# Designing a minibinder against YneQ

A leucine in a loop of YneQ, a protein from Bacillota, sat at the heart of this binding site, with a tryptophan and a phenylalanine just before it in the chain. The starting design, an 80-residue minibinder, laid two helices against this greasy patch and the target's N-terminus.

The target sequence: MAFGISRKELTAWKQKVKAGEVAFLTHFWLDDRFPDCNTVTKAGCIDIQKLVLWGKNYDLPPEWIDQKDGLPHFDLFGEKQKYILEQEGEWQQIERFQL

The starting design: SPYEGLSAAELERLMEAINETMTGMFERLIAVERAARAGDEGSPYARSAAERKQMRADLLEIQKVNAAIYDELERLYNAQ

Backbone model:
């Protein structure tokens, strides 16, 4: 579920993921377990082995990959969220969501 | 589900309206939390801790409503 992004942005992200890119989509999100968080970034790739290797660069265990809807992805929030977006050059999303 | 019986078009219109409202509420919550972190009591976004907690709770409840609509939409599309 994704809020604060257009349908066009969501579709573009899904297309990149399905093409085998590691692609990032930040959106608004609340969860009772994480009261200090109000956004999450999906880092997705259809190629699970590529996503696993990408995640190891950031100490993300493969067990954290959510495969819901056939689009494998990590859910990034908290301190790692901004750090990873910075390393990946996703400055527009950092600015848009004031991370 | 209270959303069973609505058409996909009706559910999409509800989800669009709710998403627009939620986006505004999220943007306000972020501004309020940012003012609190900065200690900026003169900010037009200054709110008490109790007010910030209530804003988050209200938004969490609307997020649950939107998720229920999304789940029903997915069910309808998967049944096609």
């Amino acid at each position: 579920m994704a809020f604060g992004i257009s349908r066009k942005e969501l579709t573009a992200w899904k297309q990149k993921v399905k093409a085998g890119e590691v692609a990032f989509l930040t959106h608004f999100w609340l969860d009772d377990r994480f009261p200090d968080c109000n956004t999450v970034t999906k880092a997705g790739c259809i190629d699970i082995q590529k996503l696993v290797l990408w995640g190891k660069n950031y100490d993300l265990p493969p067990e954290w990959i959510d495969q819901k809807d056939g689009l494998p992805h990590f859910d990034l929030f908290g301190e790692k969220q901004k750090y990873i977006l910075e390393q990946e050059g996703e400055w527009q999303q950092i600015e848009r969501f004031q991370l | 589900s209270p959303y069973e019986g609505l058409s996909a078009a009706e559910l999409e219109r509800l989800m669009e309206a709710i998403n627009e409202t939620m986006t505004g509420m999220f943007e306000r919550l972020i501004a309020v939390e940012r003012a609190a972190r900065a200690g900026d009591e003169g900010s037009p976004y200054a709110r008490s801790a109790a007010e910030r907690k209530q804003m988050r709770a209200d938004l969490l409840e609307i997020q649950k409503v939107n998720a229920a609509i999304y789940d029903e939409l997915e069910r309808l599309y998967n049944a096609q």

Every structure and binding outcome here came from computer prediction, and none was measured in a lab. At each step, a script mutated the best design so far. Mutations were always in the binder, and target residues are identified as such.

Step 1. Ile30 to Phe enlarged a helix 1 side chain that rested against the target's Phe28 and Asn38. The predicted interaction was undisturbed, and the starting design stayed. The ring kept both neighbors and also reached target Thr39, suggesting that there was room for extra bulk but little reward for it.

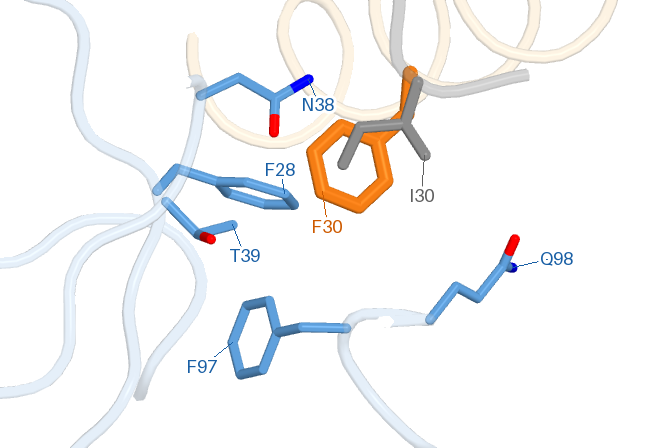
Ile30 to Phe, with the old side chain gray, the new one orange, and target Phe28, Asn38, Thr39, Phe97 and Gln98 blue. Each close-up shows one of several predicted models, with close polar atoms joined by dashes; the description keeps to bonds found in a majority of the models.

Step 2. Ile30 to Val shortened the same side chain, while Tyr70 to Glu replaced a helix 2 ring lying against target Met1. Set against the starting design, the variant's predicted affinity came out behind, and it was dropped. No reliable pose emerged. Putting a charge beside a greasy methionine may have hurt, though either mutation could have been responsible.

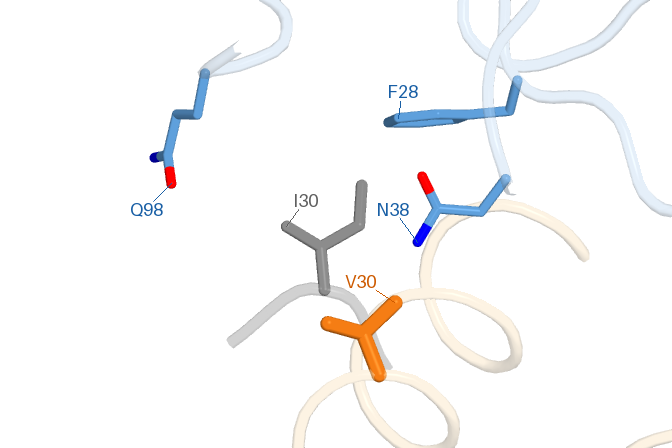
Ile30 to Val, beside target Phe28, Asn38 and Gln98.

Step 3. Met22 to Tyr altered a helix 1 contact with target Phe3, and Glu74 to Arg reversed a helix 2 charge that had no regular partner on the target. The effect on modelled binding was a reduction, so neither was kept. The binder could not be placed with confidence. Perhaps a rigid tyrosine fitted less easily than a flexible methionine, but it was not tested alone.

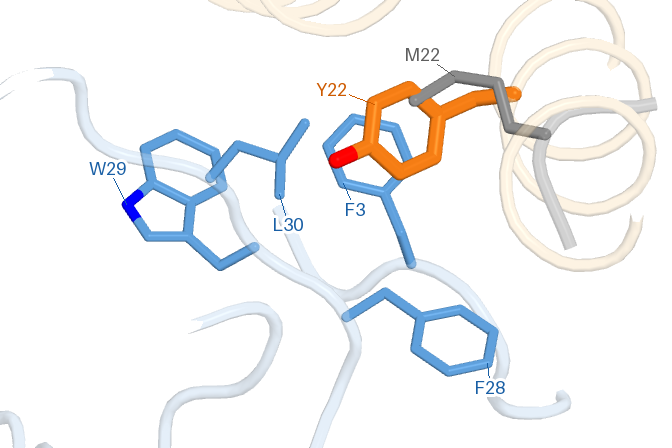
Met22 to Tyr, near target Phe3, Phe28, Trp29 and Leu30.

Step 4. Leu73 to Met changed a helix 2 residue that made no lasting contact with the target. My read on the prediction: probably no real difference in affinity. Methionine also stayed clear of the interface, which likely explains why this exchange of hydrophobic residues mattered so little. Leucine remained.

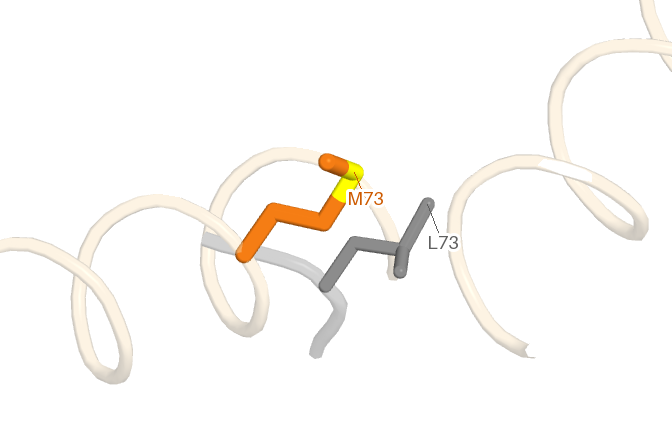
Leu73 to Met, with no target residue close enough to show.

Step 5. Consider Glu20 to Asp, at a helix 1 position with no steady hold on the target. It left predicted binding essentially alone and was not adopted. Aspartate found no partner either, and with the charge preserved, the target presumably saw much the same surface.

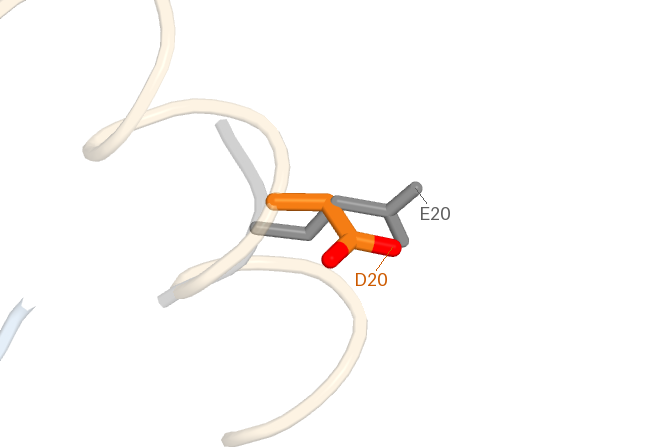
Glu20 to Asp, with no target residue within drawing range.

Step 6. Arg34 to Glu replaced a helix 1 residue hydrogen-bonded to target Gln98, and Asn66 to Met replaced a helix 2 residue touching target Phe3. Following these mutations, the target was predicted to be bound about as well as by the starting design, which stayed. Glu34 lost the hydrogen bond, while Met66 touched target Met1 as well as Phe3. A loss and a gain may have cancelled, or both may have been minor.

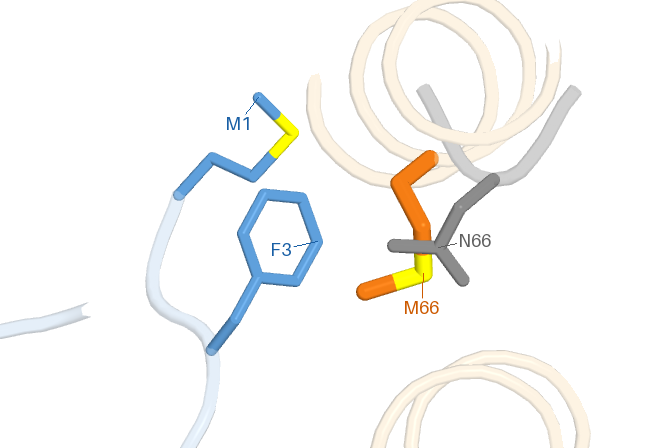
Asn66 to Met, alongside target Met1 and Phe3.

Step 7. Phe26 to Tyr added a hydroxyl to the helix 1 ring nestled among target Phe28, Trp29 and Leu30. Leu60 to Lys charged a helix 2 position touching that same leucine. Due to this pair, the modelled interaction was undermined, and both were discarded. There was no dependable pose to inspect, but each brought a polar group to a hydrophobic patch, where shedding water would probably be costly.

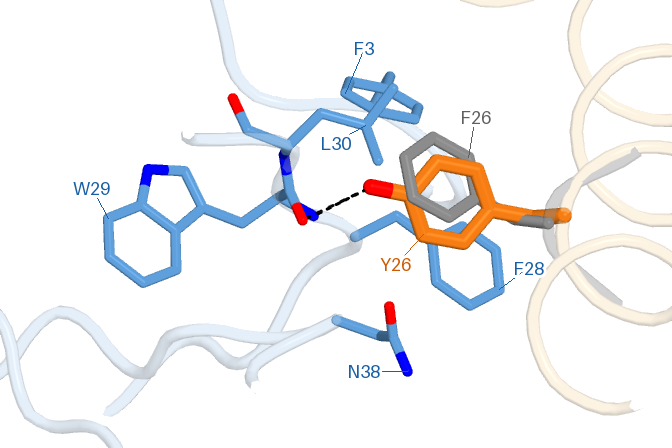
Phe26 to Tyr, among target Phe3, Phe28, Trp29, Leu30 and Asn38.

Step 8. Arg34 to Ala cut back the side chain bonded to target Gln98, and Tyr77 to Val changed a helix 2 residue with no consistent target contact. The variant's predicted affinity came out ahead, making it the best design so far. Ala34 sat against target Gln98, while Val77 stayed off the interface. Binder Ile30 now reached target Phe97 and Gln98, and binder Arg37 hydrogen-bonded to the latter's backbone. The small alanine may have let the target's C-terminal end settle closer, though the two mutations were not separated.

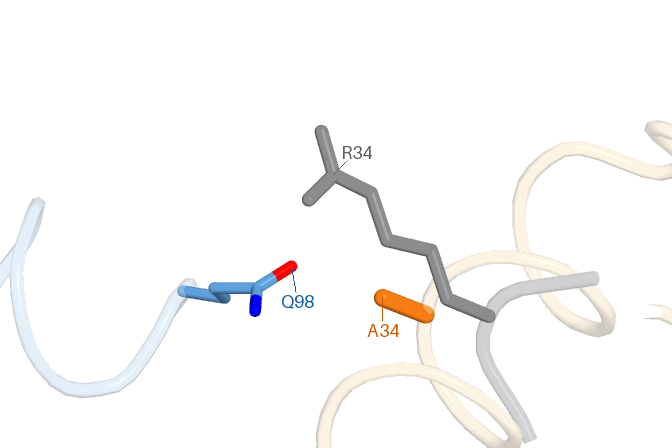
Arg34 to Ala, next to target Gln98.

Step 9. Glu12 to Arg, in helix 1, came with Arg56 to Phe, in helix 2. Glu12 had no stable target contact, whereas Arg56 lay against target Leu30 and Pro35 and hydrogen-bonded to the backbone of target Phe34, Pro35 and Cys37. The effect on computed binding, judged against the best design so far, was a large reduction, and the pair was rejected. The pose was uncertain. Phenylalanine cannot donate those hydrogen bonds, a plausible cause, although the charge reversal may also have contributed.

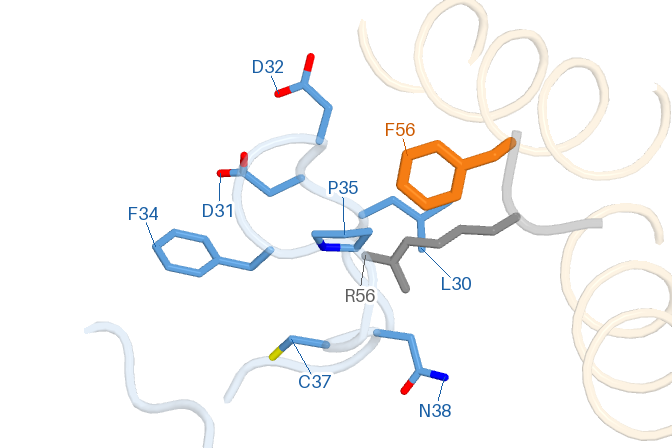
Arg56 to Phe, by target Leu30, Asp31, Phe34, Pro35 and Cys37.

Step 10. Glu27 to Phe and Ala31 to Arg enlarged two helix 1 residues that only grazed target Phe28 and Gln98, respectively. My read on this prediction: probably a large loss in affinity. Neither mutation was kept, and no trustworthy pose was found. Bulky side chains here may have crowded the target away from the helix.

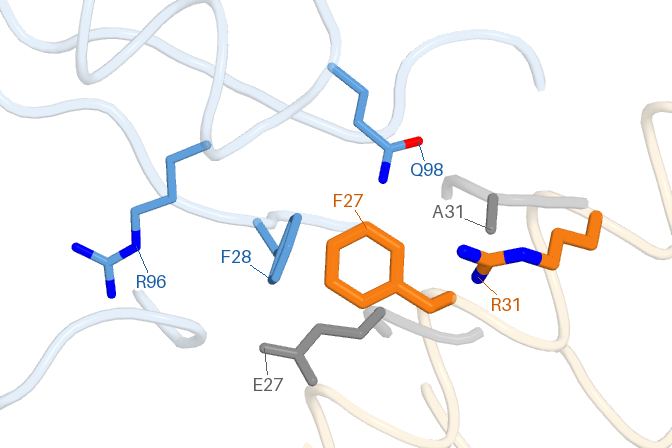
Glu27 to Phe and Ala31 to Arg, with target Phe28, Arg96 and Gln98.

Step 11. Consider Ile30 to Thr with Glu33 to Gln, both in helix 1. Ile30 touched target Phe28, Asn38, Phe97 and Gln98, and Glu33 hydrogen-bonded to that asparagine. The pair improved predicted binding and was carried forward. Thr30 now hydrogen-bonded to target Asn38 and still touched Gln98, while Gln33 merely brushed target Asp36 and Asn38. Binder Arg56 gained a bond to the backbone of target Asp31, and binder Gln63 reached target Trp29. Meanwhile, binder Leu29 and Arg37 let go of target Leu30 and Gln98, respectively. Threonine's hydroxyl plausibly suited this polar edge, but the credit belongs to the pair.

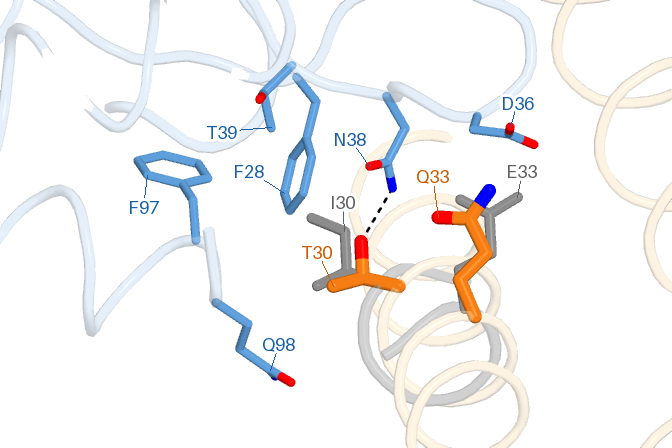
Ile30 to Thr and Glu33 to Gln, facing target Phe28, Asp36, Asn38 and Gln98.

Step 12. Leu29 to Met and Gln33 to Ala changed two helix 1 residues in light contact with target Asn38, the glutamine also skimming target Asp36. Following these mutations, the target was predicted to be bound far worse than by the best design so far, so both were dropped. Met29 pressed against target Asn38, and Ala33 had no lasting contact. These modest shifts did not explain so large a loss.

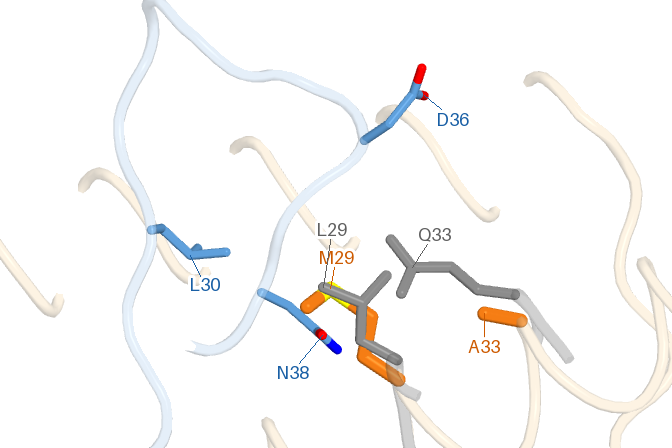
Leu29 to Met and Gln33 to Ala, near target Leu30, Asp36 and Asn38.

Step 13. Leu29 to Pro revisited that light contact with target Asn38, and Arg56 to Leu replaced the arginine bonded to the target's loop backbone. Due to these mutations, the predicted interaction was severely undermined, and neither survived. No clear pose formed. Both were suspects, since proline tends to disrupt a helix and leucine's side chain offers no hydrogen bonds.

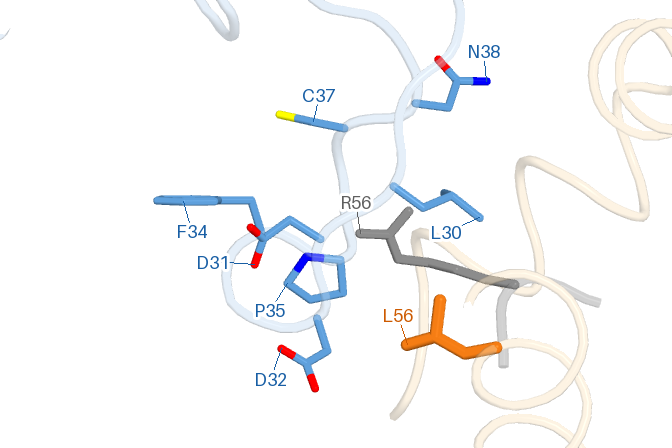
Arg56 to Leu, beside target Leu30, Asp31, Phe34, Pro35 and Cys37.

Step 14. Phe26 to Trp enlarged the ring then touching target Phe3, Phe28, Trp29, Leu30 and Asn38, while Arg56 to Asn shortened the loop-binding side chain. The variant's expected affinity came out far behind, and it was set aside. Its placement was unreliable. Asparagine can donate hydrogen bonds but probably lacked arginine's reach, and tryptophan may have overfilled its space.

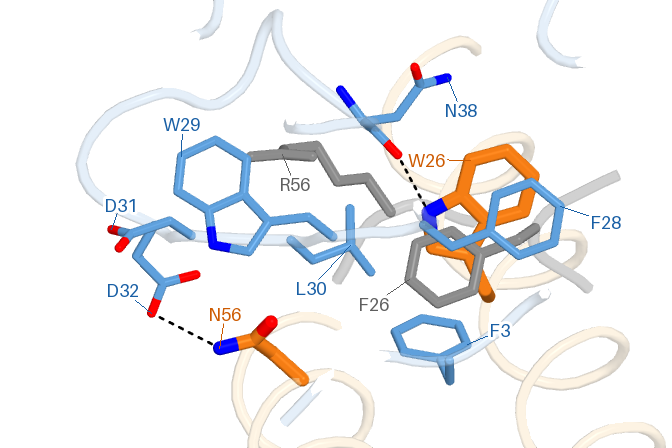
Phe26 to Trp and Arg56 to Asn, with target Phe3, Phe28, Trp29, Leu30, Asp31 and Asn38.

Step 15. Ile69 to Arg put a charge at a helix 2 position with no persistent target contact. The effect on predicted binding was a large improvement, and the mutation was kept. Arg69 did not engage the target either, but helix 1 contacts shifted. Binder Glu12 formed a salt bridge with target Arg7, and binder Asn19 traded its contact with target Phe3 for hydrogen bonds to the backbone of target Gly4 and Ile5. The benefit appeared indirect, perhaps through a change in how the helices sat, though the contacts did not reveal how.

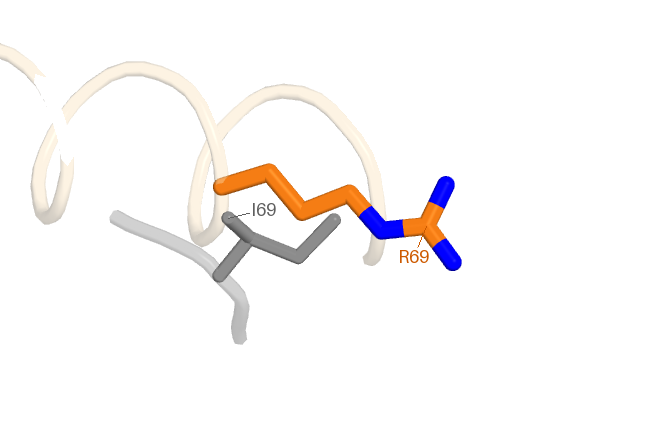
Ile69 to Arg, with no target residue near enough to appear.

Step 16. Gln33 to Ala removed a side chain by then hydrogen-bonded to target Asn38, and Gln54 to Glu changed a helix 2 residue with no regular target partner. My read on the modelled result: probably no real difference in affinity, and the pair was not adopted. Neither new residue held on to the target. Binder Leu29 lost touch with target Asn38, while binder Ala67 reached target Met1. Gln33 thus looked dispensable here, hinting that Met29 was the trouble in step 12, although the surrounding sequence differed.

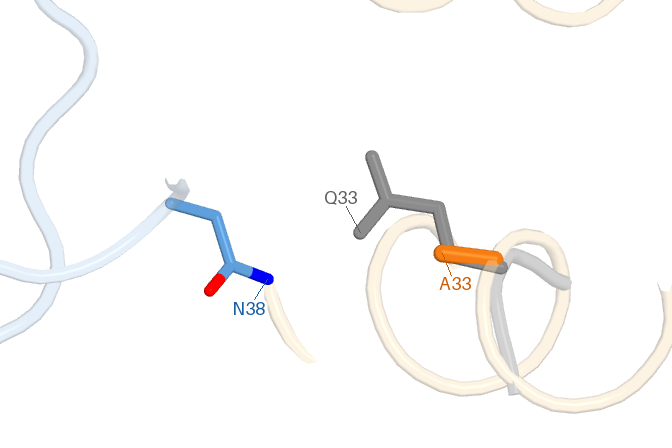
Gln33 to Ala, next to target Asn38.

The best design overall came from step 15 and was predicted to bind far better than the start, with a confidently modelled interface. It carried Ile30 to Thr, Glu33 to Gln, Arg34 to Ala, Ile69 to Arg and Tyr77 to Val.

The final sequence: SPYEGLSAAELERLMEAINETMTGMFERLTAVQAAARAGDEGSPYARSAAERKQMRADLLEIQKVNAARYDELERLVNAQ

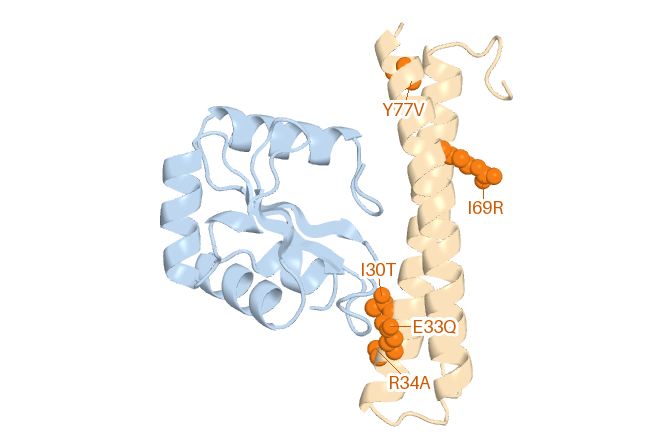
The final complex, with the target pale blue, the binder pale orange and side chains that differ from the start as orange spheres.

So what does YneQ want from a binder? The predictions favored a hydrophobic center, with Phe26 against target Phe28, Trp29 and Leu30, and Leu59 and Leu60 covering that same leucine. Met22 and Ala67 met target Phe3, and Tyr70 met target Met1.

Around that center, they favored polar side chains able to reach the target's loop backbone: Arg56 for target Asp31, Phe34, Pro35 and Cys37, Gln63 for target Leu30, and Asn19 and Thr23 for the stretch around target Gly4. An acidic residue at binder position 12 complemented target Arg7. A small hydrogen-bonding residue at 30 and a small one at 34 were also preferred, each as part of a pair of mutations, as was arginine at 69, outside the interface.

The predictions argued against replacing Arg56, adding polarity at binder positions 22, 26, 60 or 70, adding bulk at 26, 27 or 31, and exchanging Leu29 for methionine or proline. All of those warnings came from paired mutations, so they mark likely risks without proving any single culprit.